# Mutating a minibinder against a YgiT-type zinc finger protein

A tryptophan flanked by two glycines stands out in the site on this target, a YgiT-type zinc finger domain-containing protein from Clostridiaceae.

Target sequence: MDNKLRCFLCGEELIEGTSDVRAGWGRYRVRFYGVRSLICEGCGDTIFSKYDVFIIQSLSKLFLEFPFAQRPKKMDLTNVYDLFIENEQLIYNIDIKELKLYEDKGIYSFSREELIMYTDKKMMHA

Starting 65-residue minibinder: MIKITKEELKELMKKNGILIHYRTDDGEYYIVTFPDRRIEFQFDPEDGTFAVEKITEFDPEEEEQ

In silico complex, binder last:
Amino acid sequence: MDNKLRCFLCGEELIEGTSDVRAGWGRYRVRFYGVRSLICEGCGDTIFSKYDVFIIQSLSKLFLEFPFAQRPKKMDLTNVYDLFIENEQLIYNIDIKELKLYEDKGIYSFSREELIMYTDKKMMHA
Amino acid sequence: MIKITKEELKELMKKNGILIHYRTDDGEYYIVTFPDRRIEFQFDPEDGTFAVEKITEFDPEEEEQ
């Protein structure tokens, strides 16, 4: 009955979860971890909302501001994804050069605390 | 109105494309990103084809800097 909860390819029920997803801009490629998605247990398809796609594509474009060698190839959003979901203005207001990316074994991330403080600061000026 | 088949989409994916599938109230969308451009398709359930909705060209100068 509810077609939004069914896989359009195989008809099996979709479950809510997170997945890793490759995104990019031009030749730049980045794999994001912890992205909200619907997952088909039947065929393995992962389905995003338009807003999820906007978040990852916007971040990919923002990372272009770094020299090519400094752009993240792997970016873990697990600990901060909810902040982008809860505050739709965050992605529109990020100046990526004002935020520090932390790296461990080739995987980049934001500091959750710093991103929360950054969001509070931007909301006061907006 | 440029449309491709499912088989043509699969062939495009072999050319170093990356695929993202998203869903809205209006239907199913597929975004294929190549080194030189991004193509967005809307799935047409009436004939099983993918209609080109948007093409974004990339600036090659940004990749070389």

The binder's second strand pairs with the target backbone at F48, while other binder side chains reach target F8 and the tryptophan, W25. Every structure is computed, and every effect comes from comparing predicted interfaces rather than from measurement.

## Candidate 1

The starting design receives E28G/I31P/F58Y. Originally, E28 rests on target F8, I31 grazes target V53 and Q57, and F58 covers target W25 and G26. Predicted binding worsens sharply. No reliable pose emerges, perhaps because proline disrupts the binder's third strand, though the other mutations may contribute.

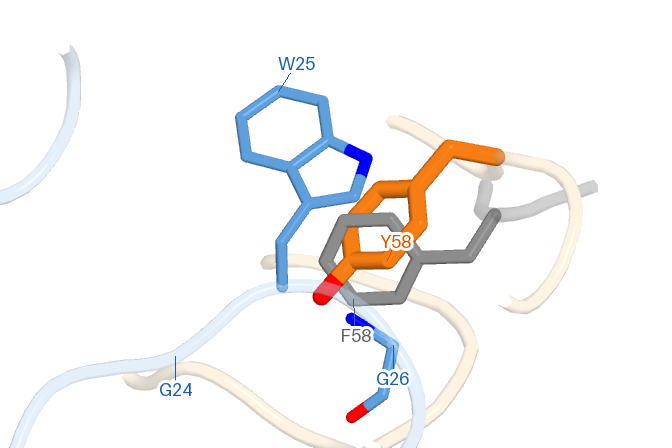
F58Y overlaid on the earlier pose near target G24, W25 and G26, with the old side chain gray, the new one orange and target residues blue. The close-ups each come from a single predicted structure, whose polar contacts are dashed; the text counts only contacts that most of the models share.

## Candidate 2

In I18S/F34D, the outgoing isoleucine lies against target R22, A23 and R29, and the phenylalanine skims target G26 and R29. The modelled interaction roughly keeps the strength of the running best, which remains the starting design. S18 retains only target R22, but backbone hydrogen bonds from binder G17 to target R22 and binder D34 to target R29 may compensate.

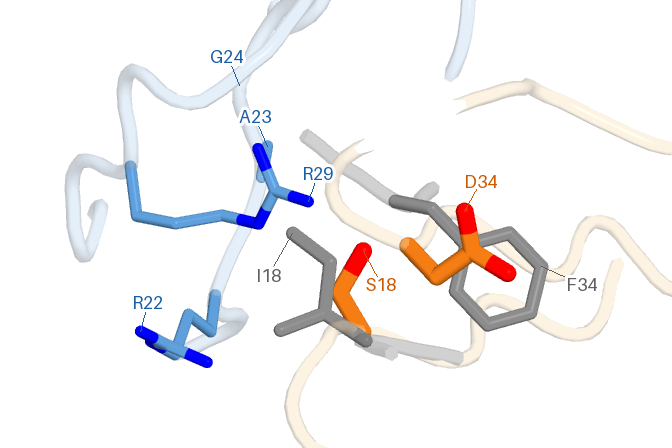
I18S/F34D beside target R22, A23, G24 and R29.

## Candidate 3

Before G17P/R38M/F43Y, G17 has no steady partner, R38 meets target W25 and Q57 and hydrogen-bonds to the target G24 backbone, and F43 touches target F8. Binding-wise, the variant is predicted to be improved, and it becomes the running best. M38 keeps target W25, Y43 keeps target F8, and binder N16 and P17 hydrogen-bond to target R22. Proline may steady the loop, and methionine may suit the tryptophan ring.

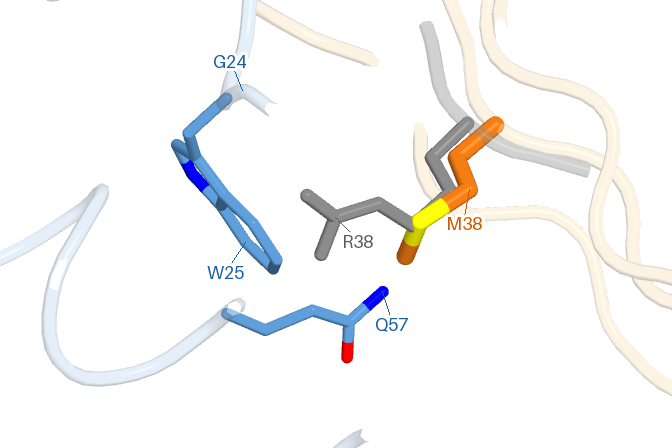
R38M beside target G24, W25 and Q57.

## Candidate 4

E28F/I31T/E64K alters E28 on target F8, I31 near target V53 and Q57, and E64, now salt-bridged to target R27. Computed binding worsens greatly. F28 finds no stable contact, the salt bridge disappears, and binder R23 loses its hydrogen bonds to the target's N-terminal backbone. Any of these losses could matter.

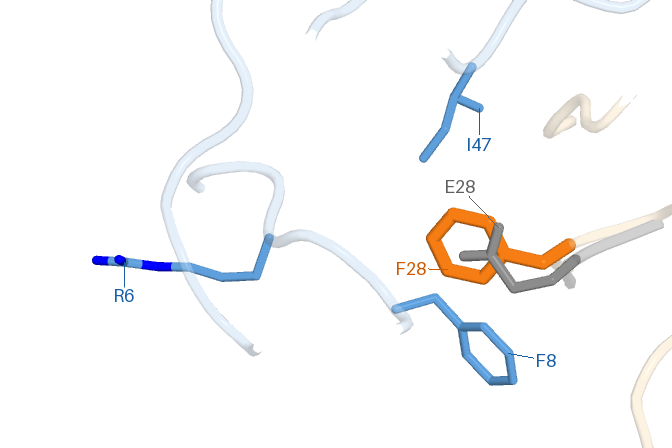
E28F with target R6, F8 and I47.

## Candidate 5

Next is H21F/E40A. H21 hydrogen-bonds to target D45, leans on target I47 and pairs with the target F48 backbone, while E40 has no consistent contact. The predicted interaction loses much strength against the running best. The binder cannot be placed confidently, plausibly because phenylalanine offers the aspartate no hydrogen bond.

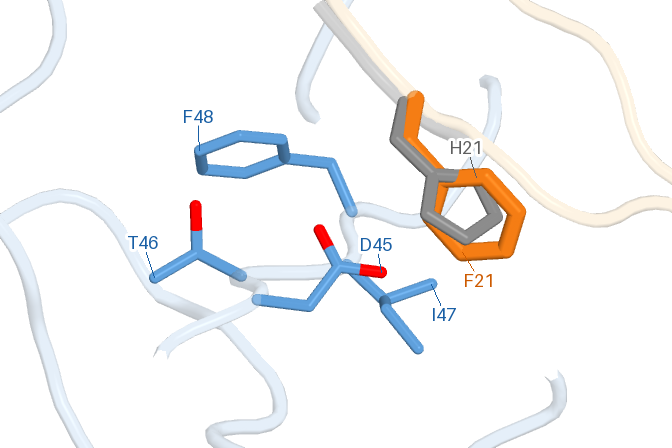
H21F overlaid on the earlier pose, with target D45, T46, I47 and F48.

## Candidate 6

D25A/F58H/E64R replaces D25, which brushes target K4, F58 on target W25 and G26, and E64, the partner of target R27. In binding terms, the variant is expected to be impaired. H58 keeps its neighbours and adds a hydrogen bond to the target G26 backbone, but R64 disengages. Reversing the charge beside an arginine is a likely cost.

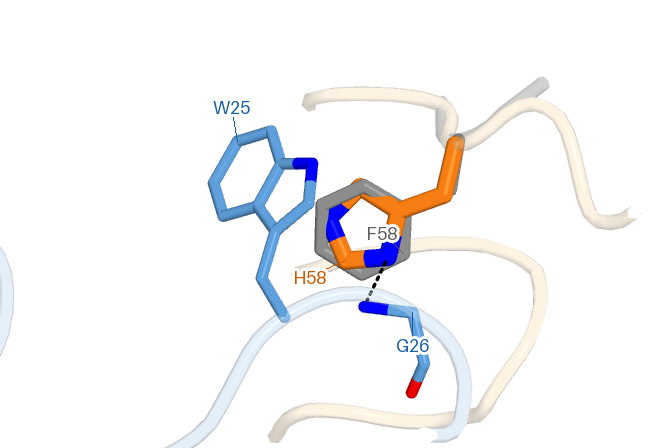
F58H against target W25 and G26.

## Candidate 7

Going into Y22V/P60Y/E64D, Y22 sits against target F48, K50 and V53, while P60 grazes target R27 and E64 salt-bridges it. Modelled binding worsens. Y60 settles on that arginine, but V22 only skims the target and D64 loses the bridge. Both shortened side chains may lack reach.

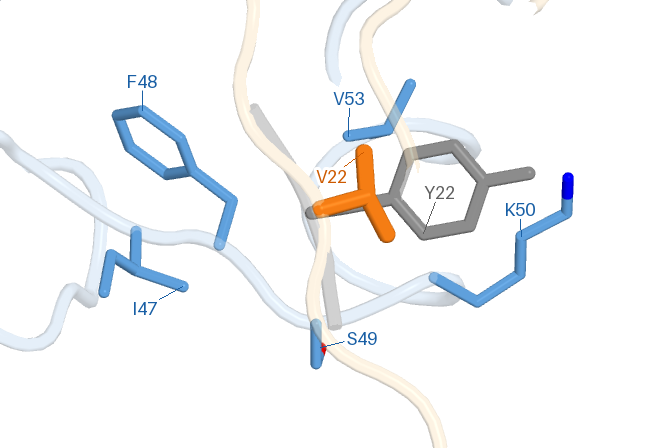
Y22V among target I47, F48, S49, K50 and V53.

## Candidate 8

Y22F/Q65M changes the same tyrosine, on target F48, K50 and V53, plus Q65, marginally touching target F68 and R71. The interaction is predicted to keep about the strength of the running best, and neither mutation is retained. F22 preserves the tyrosine's packing and M65 meets target F68, suggesting that the hydroxyl is dispensable.

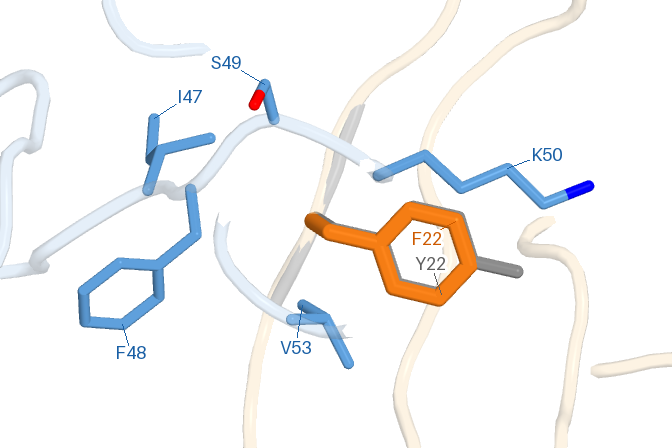
Y22F near target F48, K50 and V53.

## Candidate 9

M38Q/Y43F swaps the methionine on target W25 and the tyrosine on target F8. Binding-wise, the modelled variant is severely impaired. F43 keeps its partner, but Q38 trades target W25 for a hydrogen bond to target Q57, and binder N16 and P17 lose hydrogen bonds to target R22. A polar contact may be a poor substitute for covering the tryptophan.

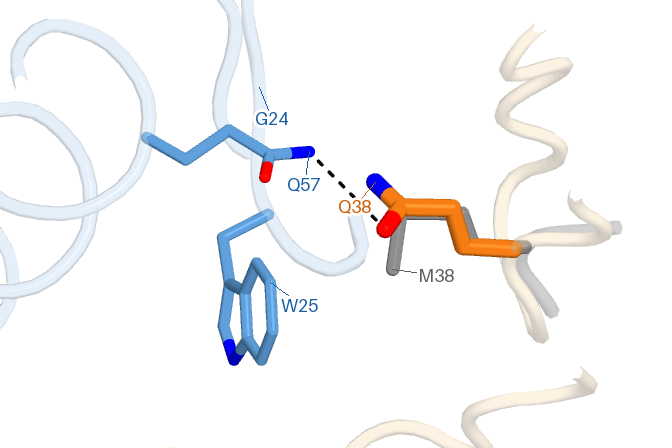
M38Q with target G24, W25 and Q57.

## Candidate 10

I18A/R23K/Y30W follows. I18 contacts target A23, G24 and R29, and Y30 brushes target L9. R23 lies on target I47 and hydrogen-bonds to the target backbone at N3, K4, R6 and F48. Predicted binding worsens markedly. W30 reaches target F8, but A18 makes little contact and K23 keeps only its backbone pairing. Lysine probably cannot reproduce arginine's branched hydrogen bonding.

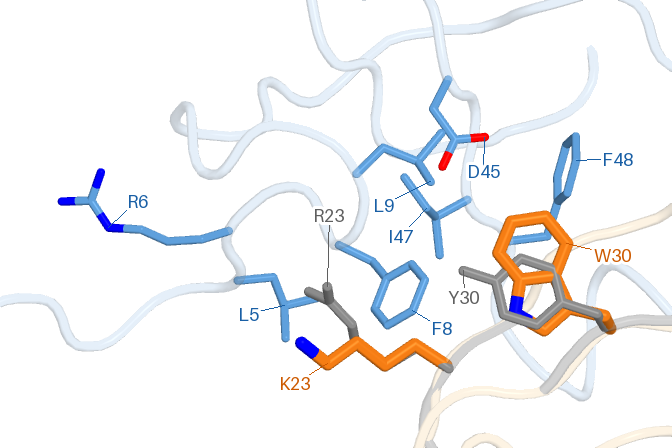
R23K/Y30W near target R6, F8, L9, I47 and F48.

## Candidate 11

Y22L/Y43L/E64D exchanges Y22 on target F48, K50 and V53, Y43 on target F8, and E64 at target R27. The computed interaction loses strength against the running best. Both leucines still make contact, but L22 gives up target F48 for S49, and D64 forms no salt bridge. Lost rings or the shorter acid could be responsible.

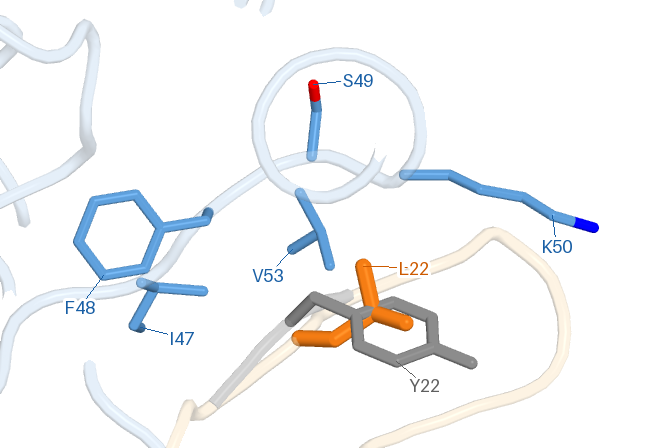
Y22L beside target F48, S49, K50 and V53.

## Candidate 12

Before Y30F/E63K, Y30 only grazes target L9 and E63 rests on target G26. Binding is predicted to be improved, and both mutations join the running best. F30 now lies against target F8, and K63 makes a backbone hydrogen bond with target R27. Removing the hydroxyl may help the ring settle on a nonpolar partner, although neither mutation is tested alone.

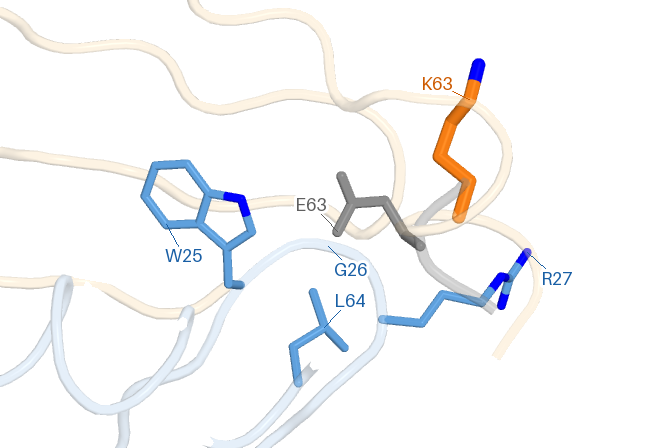
E63K with target W25, G26, R27 and L64.

## Candidate 13

T24K/P35G/F58T replaces T24 on target K50, P35 on target R27, and F58 on target W25 and G26. Computed binding worsens substantially. K24 stays against the target lysine, G35 slips off the arginine, and T58 still touches the tryptophan. Adjacent positive charges, a looser loop and a lost aromatic ring are all plausible costs.

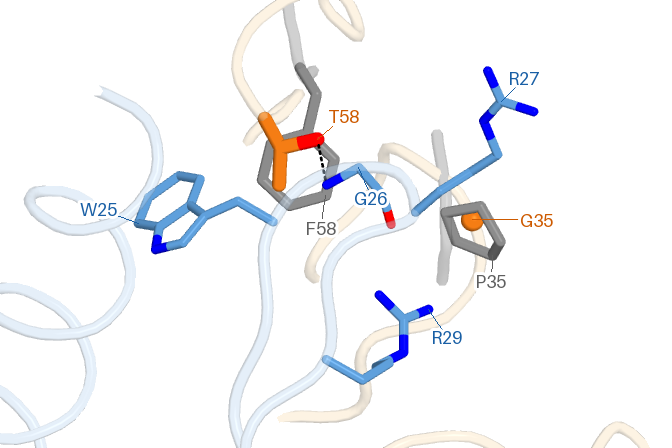
F58T/P35G near target W25, G26, R27 and R29.

## Candidate 14

In N16T/E28R/K63N, the original N16 hydrogen-bonds to target R22, E28 contacts target F8, and K63 has a backbone hydrogen bond with target R27. The modelled interaction is far weaker than that of the running best. With no dependable pose, contacts cannot explain why.

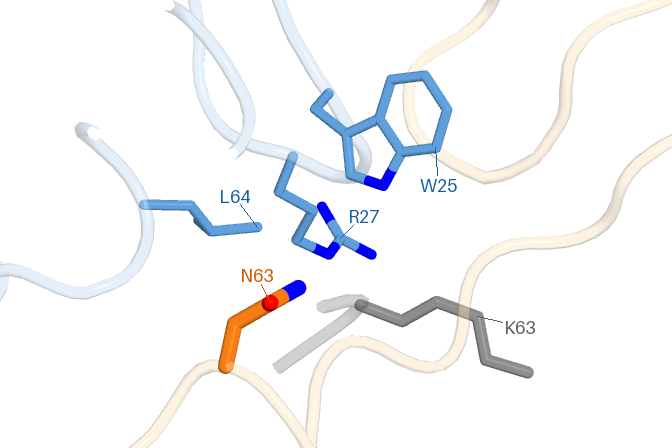
K63N overlaid on the earlier pose, with target W25, R27 and L64.

## Candidate 15

E28K/Q65N changes E28 on target F8 and Q65, now against target F68. Binding-wise, the variant is predicted to be heavily impaired. Its placement is uncertain. Suspicion falls on losing E28, a feature shared with candidates 1, 4 and 14.

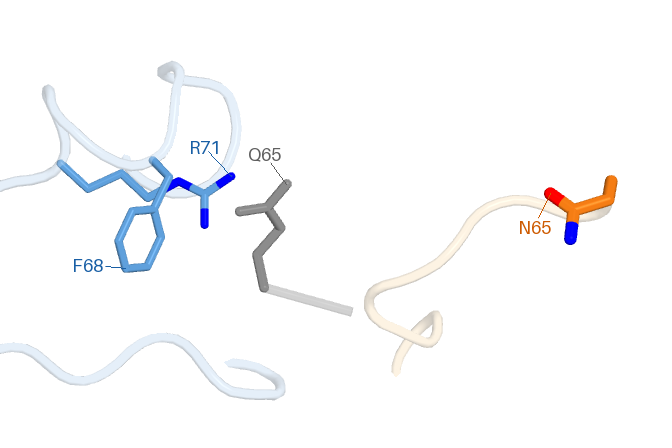
Q65N overlaid on the earlier pose, with target F68 and R71.

## Candidate 16

I20M/E28K alters I20, resting on target F48, and E28, on target F8. Expected binding worsens steeply. The pose shifts: M20 pairs with the target F48 backbone, K28 has no steady partner, and binder N16 and P17 lose their hydrogen bonds to target R22. Either mutation may disturb the strand alignment.

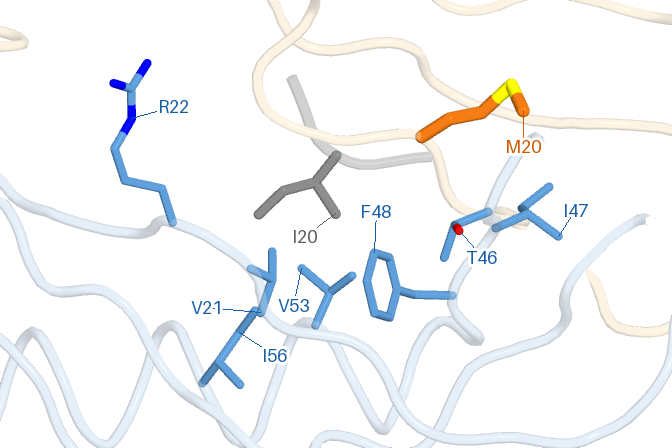
I20M near target V21, R22, I47 and F48.

## Candidate 17

I20D/F30Y/M38N replaces residues lying on target F48, F8 and W25, respectively. The predicted interaction loses a great deal of strength against the running best. No trustworthy pose results. Each mutation adds polarity beside an aromatic ring, where burying it is probably costly.

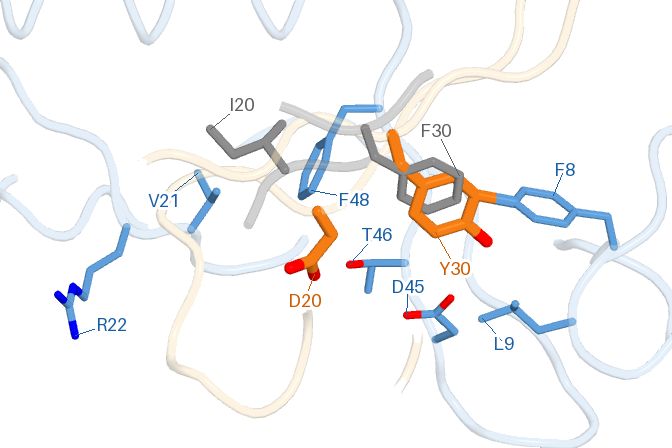
I20D/F30Y with target F8, L9, V21 and F48.

## Candidate 18

Ahead of P35E/F58Y/E64R, P35 leans on target R27, F58 covers target W25 and G26, and E64 now only brushes target R27. For binding, the computed variant is impaired. E35 and Y58 keep their partners, but R64 disengages and binder N16 loses its hydrogen bonds to target R22. Removing proline may subtly change how the binder sits.

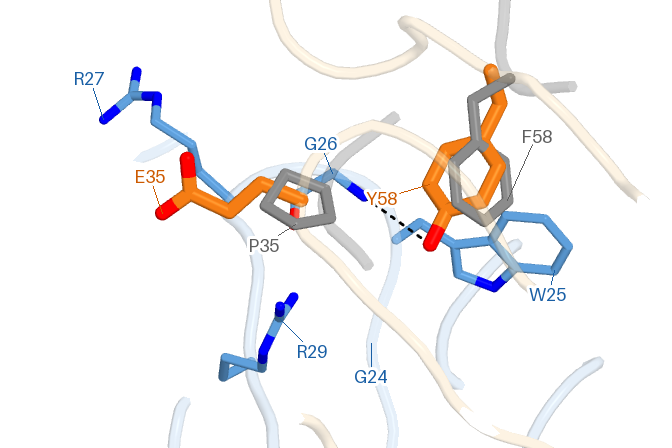
F58Y/P35E beside target W25, G26, R27 and R29.

## Candidate 19

I18Q/F30E/K63M changes I18 on target R22, A23, G24 and R29, F30 on target F8, and K63 at target R27. Predicted binding worsens sharply. Q18 retains only target A23, E30 loses contact, and the binder's hydrogen bonds to target R22 vanish. M63 preserves the backbone bond, so lost nonpolar packing at binder positions 18 and 30 is the likelier cause.

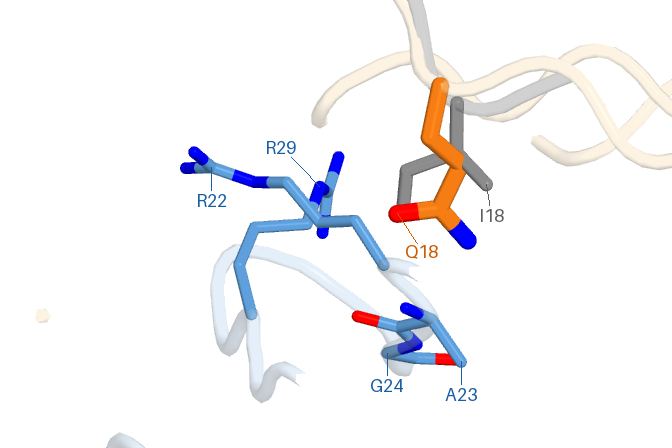
I18Q with target R22, A23, G24 and R29.

## What the target wants

The overall best is candidate 12, carrying G17P/Y30F/R38M/F43Y/E63K. It is predicted to bind far better than the start, with a confidently modelled interface.

Final sequence: MIKITKEELKELMKKNPILIHYRTDDGEYFIVTFPDRMIEFQYDPEDGTFAVEKITEFDPEEKEQ

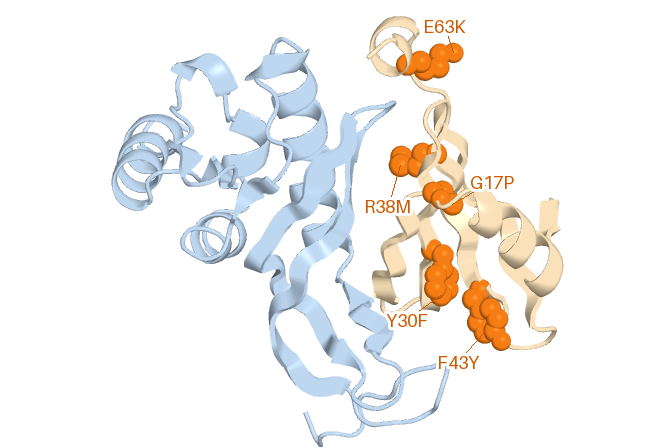
The final complex, with the target pale blue, the binder pale orange and side chains that differ from the start as orange spheres.

Because mutations always come in groups, preferences at single positions are inferences. The predictions favor a binder strand paired with target F48, with H21 hydrogen-bonding to target D45 and R23 to the target R6 backbone. Along that strand they favor nonpolar I20, an aromatic ring at 22, and I18, although serine there is tolerated alongside F34D. Just before it, binder N16 and P17 hold target R22.

Around target F8, the favored binder set is E28, F30 and Y43. Around target W25, it is nonpolar M38 and aromatic F58, with binder E62 adding a hydrogen bond and binder P35 and K63 meeting target R27.

The predictions disfavor replacing binder E28, since every such candidate fares far worse. They also argue against small polar or charged groups at binder positions 20, 30 and 38, aliphatic residues at 22, and shortening E64 or reversing its charge.